# Side-chain requirements for a nanobody against a DUF6894 protein

A surface that mixes carboxylates with hydrophobic side chains poses a chemical problem: a binder must cover the nonpolar groups without stripping water from charges it cannot pair. The target, a DUF6894 domain-containing protein from the Rhizobium/Agrobacterium group, presents such a mixture across strand, loop and helix. The binder is a 124-residue nanobody (VHH).

Target sequence: MQTYFLHLNFLREYVVDTDGVELPDLEAAKIEARETIRELAAEYIKMGKPLTLWSIRICDADDRLLAEVASAEALHEVIAPVFNGPRGPDSHV

Starting nanobody: EVQLVESGGGVVQPGRSLRLSCAASGFTFSDKAMHWVRQAPGKGLEWIGNINSKGNTNYNPSLKSLVTISRDDSTNTLYLQMNSLRAEDTAIYYCARGGRYASPEDFLVFIDSWGKGTLVTVSS

The predicted pose of the binder on its target:
């Protein structure tokens, strides 16, 4: 277990994670970051507000950057299908 | 299961001070950031400030000189001290639980649980 700090990198604001989270490794921290992006996106969608979260920056206790998880990639996994339509990209007429 | 119960509201004269309390249950209080939010009659929600699990506070800049937020993790209680109360401080005051994030601009995004509110009326 190690403490990871998952900072929110908005286009106009940087929201610092002052408490951190205890996780077994960096891959678990990346998974947590992806889940956090999805949870925040759901709140912005519910409010009808634009989501401007660019990424989550994963740092250690010394504020060293260990990884950066892009919102676009975390959200693409869950949103992309609706942009392909009912038949999908491989459909034929 | 998460319960936040505010108390200490009532009618108070202008210029006086008032301390509100929020009793928390159903979660590990010491692990959570806690917020105060108010809503004046006919107005939207106004974020007052927060206190994180380490005791660090952030305040709405327009209210910073008038309010103090504190917590007692041994009694699971959040406090709001308000000084030099004015008629415009009349509002329903809500205790709220958040995760580890806080933002004055988008505070609603970071709040996951709300209390019922306590009414403060500042009146002669």
């Amino acid at each position: 277990m190690q403490t990871y700090f998952l900072h929110l990198n908005f286009l106009r604001e940087y929201v610092v994670d002052t408490d951190g989270v205890e996780l077994p490794d960096l891959e678990a921290a990346k998974i947590e970051a992806r889940e956090t992006i999805r949870e925040l996106a759901a709140e912005y969608i519910k409010m009808g507000k634009p989501l401007t979260l660019w990424s989550i920056r994963i740092c250690d206790a010394d504020d060293r950057l260990l990884a950066e998880v892009a919102s676009a990639e975390a959200l693409h996994e869950v949103i992309a299908p609706v942009f392909n339509g009912p038949r999908g990209p491989d459909s034929h007429v | 299961e998460v319960q936040l119960v505010e108390s200490g509201g009532g009618v108070v004269q202008p210029g006086r001070s008032l301390r509100l309390s929020c009793a928390a249950s159903g979660f590990t209080f010491s692990d959570k950031a806690m917020h105060w939010v108010r809503q004046a009659p006919g107005k939207g929600l106004e974020w007052i400030g927060n206190i994180n699990s380490k005791g660090n506070t952030n305040y709405n800049p327009s209210l910073k000189s008038l309010v103090t937020i504190s917590r007692d993790d041994s009694t699971n209680t959040l406090y709001l001290q308000m000084n030099s109360l004015r008629a415009e401080d009349t509002a329903i005051y809500y205790c709220a639980r958040g995760g580890r994030y806080a933002s004055p601009e988008d505070f609603l995004v970071f709040i996951d649980s709300w209390g019922k509110g306590t009414l403060v009326t500042v009146s002669s």

Every structure and outcome here is computed, with effects judged from how a prediction model rates the interface and nothing measured in the laboratory. Numbering is sequential along each chain and follows no antibody scheme. Each mutant derives from the best design so far, and residues belong to the binder unless assigned to the target.

## 1. N52→G and G99→L

Combining N52→G in CDR2 with G99→L in CDR3 gives a far better predicted binder. The starting nanobody cannot be placed reliably on the target, whereas L99 now rests against target helix residue L40 and G52 grazes target loop residue D19. Leucine plausibly supplies a hydrophobic anchor while glycine leaves room near the loop, although this mutant cannot separate their contributions. Both are carried forward.

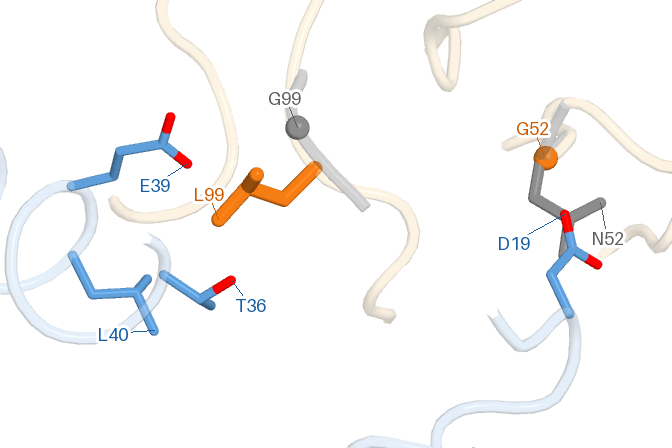
N52→G and G99→L near target D19, T36, E39 and L40, with the old binder overlaid on the new pose, old side chains gray, new ones orange and target residues blue. These views use one predicted model apiece and draw its polar contacts as dashes; the text counts only contacts that most of the models share.

## 2. N56→R

The CDR2 replacement N56→R is predicted to be harmless, but brings no gain and is not kept. Like asparagine, arginine lies against target D19 and hydrogen-bonds to the target T18 backbone. The hydrogen bond to target D19 disappears, as does the salt bridge from K54 to target E22, while N58 gains a hydrogen bond to target T18. These changes may roughly cancel.

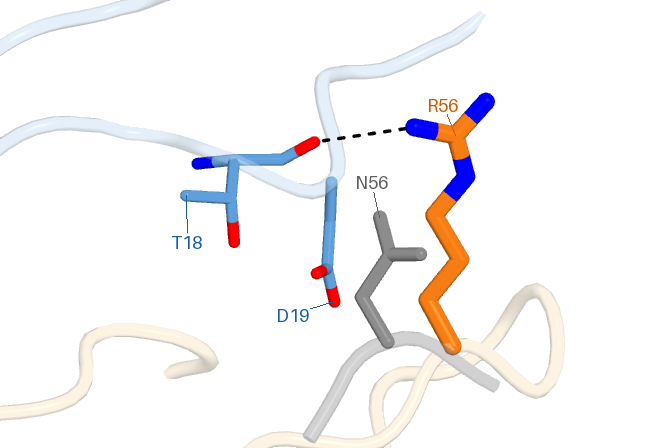
N56→R beside target T18 and D19.

## 3. K54→N and S103→Y

With K54→N in CDR2 and S103→Y in CDR3, the nanobody is a poorer predicted binder. Position 54 gives up its salt bridge to target E22 and its hydrogen bond to the target D19 backbone, and N56 also loses hydrogen bonds. Y103 retains serine's hydrogen bond to target E13 and adds packing against target E13 and V15. Losing a positive charge beside acidic residues may outweigh that packing, but neither replacement is isolated.

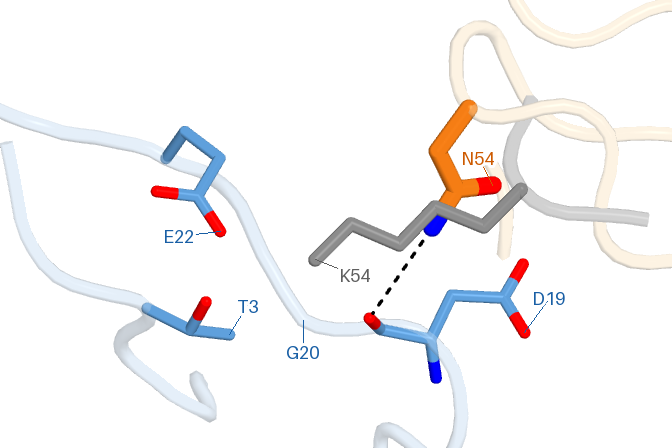
K54→N near target T3, D19, G20 and E22.

## 4. P104→V

P104→V in CDR3 is predicted to be helpful and is retained. Neither residue touches the target consistently. Elsewhere, D106 loses a salt bridge to target K49 and approaches the like-charged target E13, while N56 loses its hydrogen bond to target T18. These contacts do not explain the gain; relief of proline's backbone constraint is one possibility.

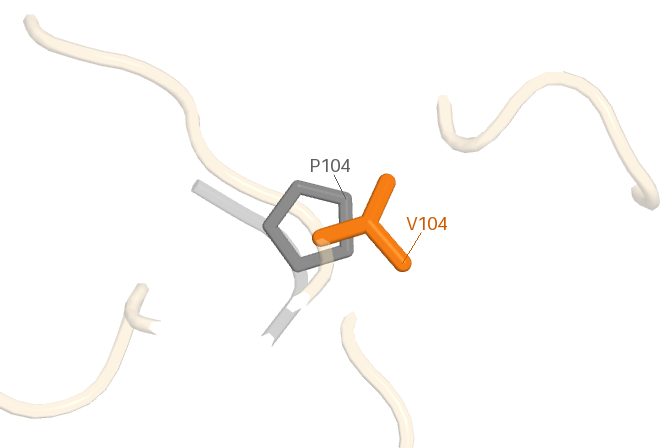
P104→V, with no target residue near enough to draw.

## 5. G52→H and K54→R

The CDR2 pair G52→H and K54→R makes a far poorer predicted binder. Histidine presses against target D19, which glycine only brushes, and R100 loses its packing there. R54 hydrogen-bonds to the target D19 backbone but lacks lysine's salt bridge to target E22. Crowding, the missing charge pair or both could be responsible.

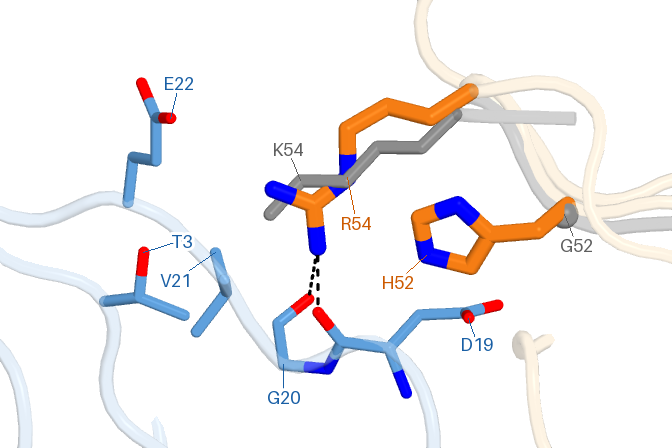
G52→H and K54→R near target T3, D19, G20, V21 and E22.

## 6. S103→G

S103→G in CDR3 is predicted to be harmful. Serine hydrogen-bonds to target strand residue E13, whereas glycine makes no lasting contact. New CDR2 contacts with target T18 and D19 apparently cannot offset the lost hydroxyl or the added flexibility.

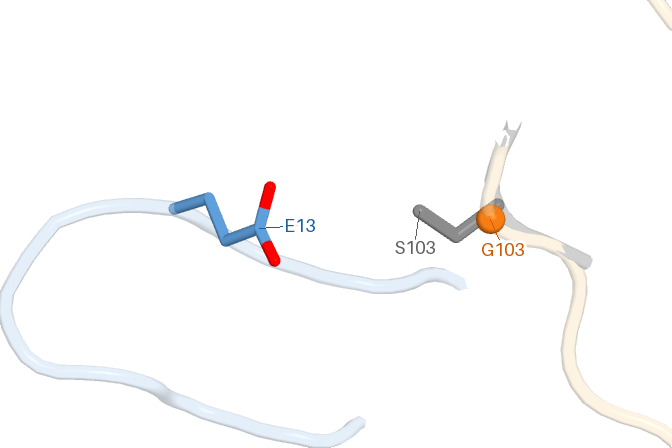
S103→G beside target E13.

## 7. N56→T and V109→W

Together, N56→T in CDR2 and V109→W in CDR3 yield a far poorer predicted binder, with no dependable docking geometry. Beforehand, N56 contacts target D19 and V109 nestles against target Y44 and M47. Tryptophan may be too bulky for this helical surface, though threonine could share the blame.

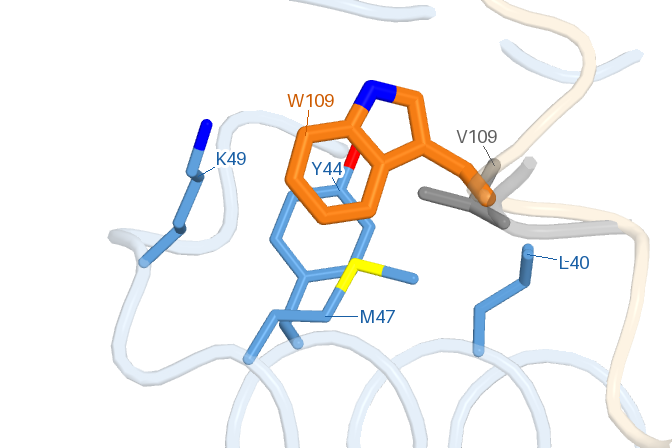
V109→W near target L40, Y44, M47 and K49.

## 8. Y101→G

Y101→G in CDR3 is predicted to be severely harmful. Tyrosine spans target L8, V15 and D17 and hydrogen-bonds to the backbone of target L6. Without it, the model no longer settles on a binding mode. A broad ring with a polar tip seems well suited to nonpolar strand residues beside an available backbone group.

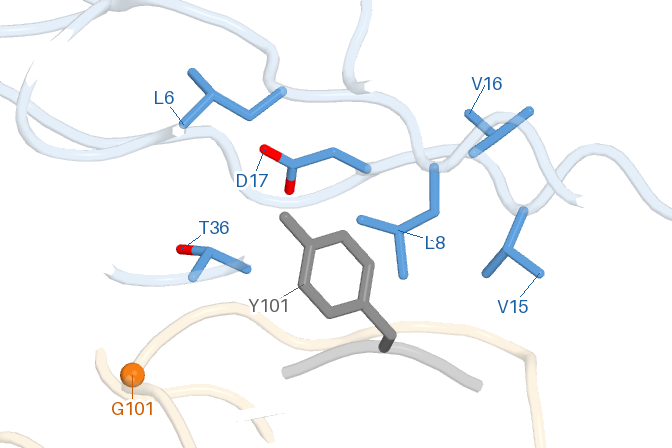
Y101→G, overlaid on the earlier design's pose, with target L6, L8, V15, V16, D17 and T36.

## 9. R100→Y

The CDR3 mutant R100→Y is a much poorer predicted binder. Arginine lies along target D17 and D19 and forms a salt bridge with the former; with tyrosine, the nanobody's placement becomes uncertain. A neutral ring probably cannot substitute for a flexible cation against this acidic loop.

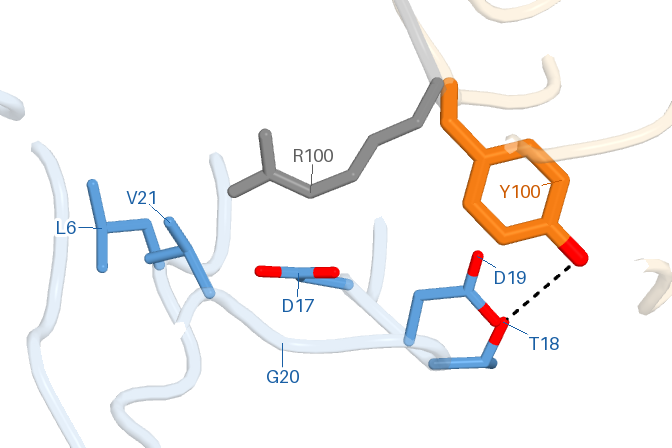
R100→Y near target L6 and D17 through V21.

## 10. G52→A

G52→A in CDR2 is predicted to be very harmful. Alanine, like glycine, only skims target D19, but R100 no longer packs there. So small a contact change hardly explains so large a penalty, suggesting that the position needs glycine's backbone freedom or its lack of a side chain.

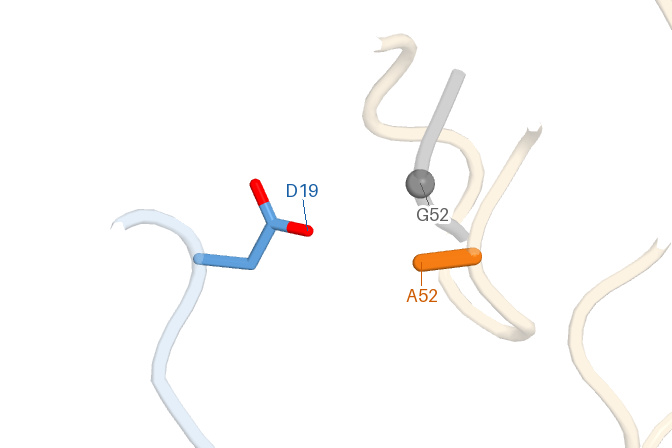
G52→A beside target D19.

## 11. G52→N

Restoring the starting residue through G52→N produces a far poorer predicted binder. Asparagine gains a hydrogen bond to target D19, yet N56 and R100 both lose their packing on that residue. This reversion isolates a benefit of glycine and suggests that a new hydrogen bond can cost more in displaced neighbors than it returns.

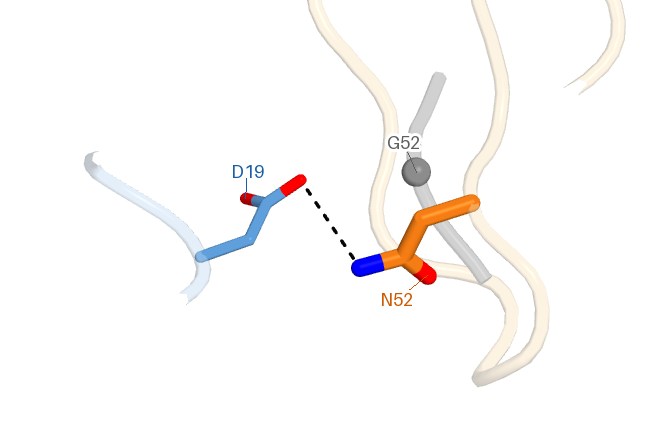
G52→N beside target D19.

## 12. F110→N

In CDR3, F110→N is predicted to be highly harmful. Phenylalanine bridges target L8 on a strand and target L40 on a helix, whereas the mutant has no trustworthy modelled orientation. A small polar amide presumably cannot cover these leucines as the ring does.

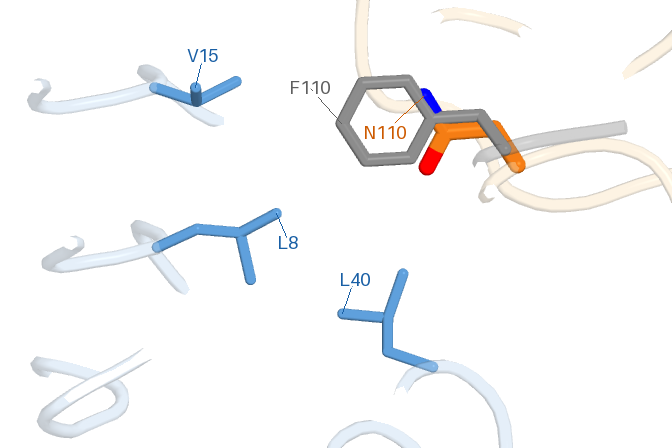
F110→N near target L8, V15 and L40.

## 13. G52→L and L99→I

The mutant carrying G52→L in CDR2 and L99→I in CDR3 is a poorer predicted binder. L52 packs against target D19 while N56 and R100 cease to, and K54 loses its salt bridge to target E22. Isoleucine, branched nearer the backbone, does not maintain leucine's contact with target L40. New contacts from D106 to target Y44 and from F110 to target F10 may explain why the penalty is milder than in other mutants lacking G52.

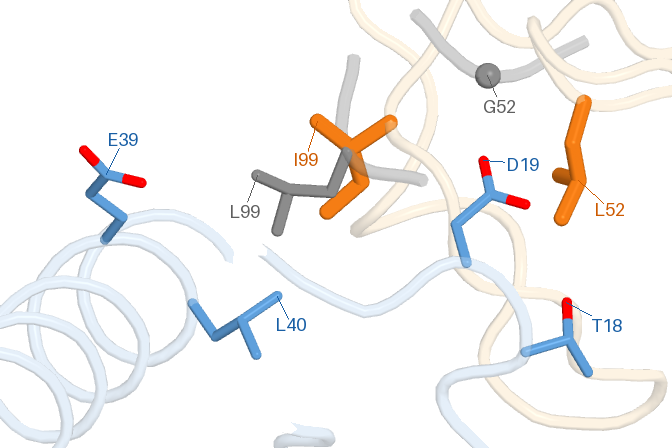
G52→L and L99→I near target T18, D19, E39 and L40.

## 14. V109→M and D112→K

The CDR3 replacements V109→M and D112→K are together predicted to be neutral and are not adopted. Position 109 keeps target Y44 and exchanges target M47 for F10. Whereas aspartate scarcely reaches target E43, K112 forms a salt bridge with it and leans on target E39. N56 gains a backbone hydrogen bond to target D19, but R100 loses its packing there, perhaps offsetting the gains.

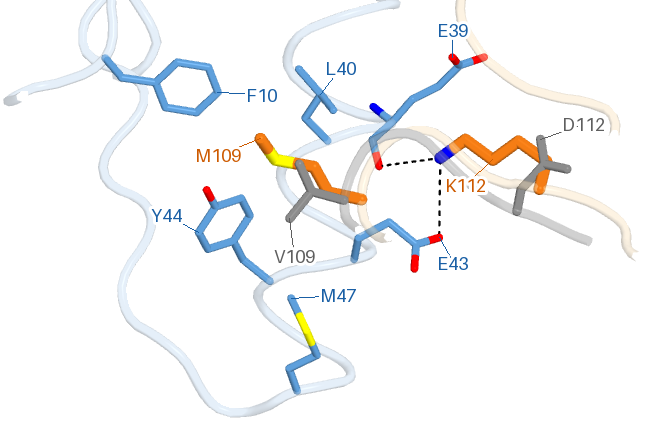
V109→M and D112→K near target F10, E39, L40, E43, Y44 and M47.

## 15. N58→K

N58→K in CDR2 gives a far better predicted binder and is carried forward. Asparagine makes only glancing contact with target T18, while lysine forms a salt bridge with target D19. Its length and charge appear to complement the acidic loop, outweighing the lost contact between V109 and target M47.

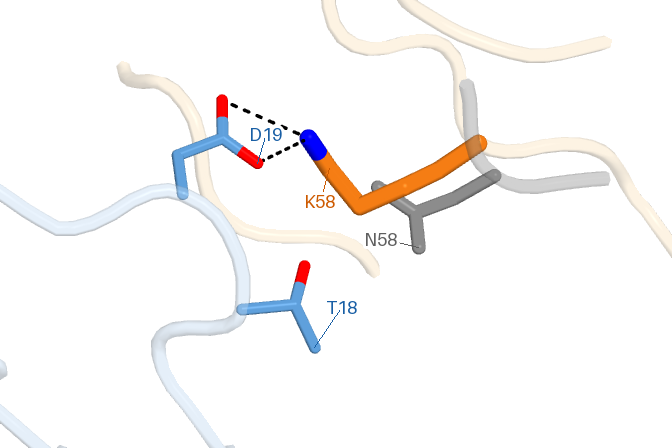
N58→K beside target T18 and D19.

## 16. L99→N

L99→N in CDR3 is predicted to be strongly harmful. Packing against target L40 vanishes, and target D19 loses both the K58 salt bridge and N56 packing, despite new contacts from S53 and K54. Leucine's hydrophobic contact may therefore also help hold CDR2 in register.

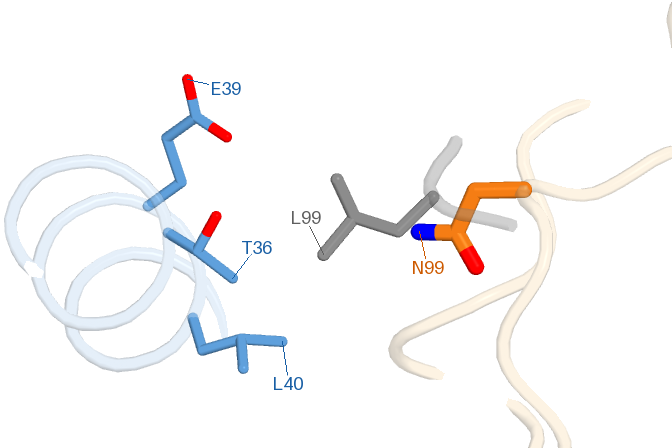
L99→N near target T36, E39 and L40.

## The resulting design

Mutant 15 is the best overall, carrying N52→G, N58→K, G99→L and P104→V. It is a far better predicted binder than the starting nanobody, with a confidently modelled interface.

Final sequence: EVQLVESGGGVVQPGRSLRLSCAASGFTFSDKAMHWVRQAPGKGLEWIGNIGSKGNTKYNPSLKSLVTISRDDSTNTLYLQMNSLRAEDTAIYYCARGLRYASVEDFLVFIDSWGKGTLVTVSS

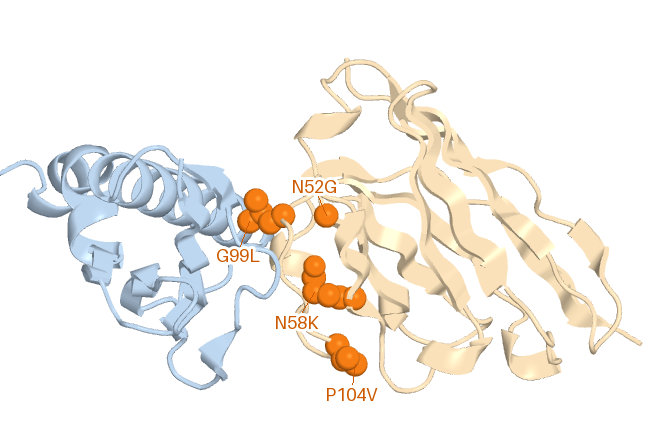
The final complex, with the target pale blue, the binder pale orange and side chains that differ from the start as orange spheres.

## What the target wants from a binder

The predictions favor positive side chains around the acidic loop: R100 for target D17, K58 for target D19 and, on less direct evidence, K54 for target E22. On the nonpolar surface they favor aromatic Y101 across target L8 and V15, aromatic F110 between strand and helix, and leucine at 99 against target L40. Supporting preferences are glycine at 52, a hydrogen-bonding side chain at 103, valine over proline at 104, and probably a moderately sized hydrophobic residue at 109.

The predictions disfavor every side chain tried at 52, asparagine at 99 or 110, and removal of the R100 charge or Y101 ring. Extra positive charge is not sufficient by itself, since mutants adding it at 56 or 112 show no predicted gain. It is favored where it reaches a carboxylate while leaving the principal contacts intact.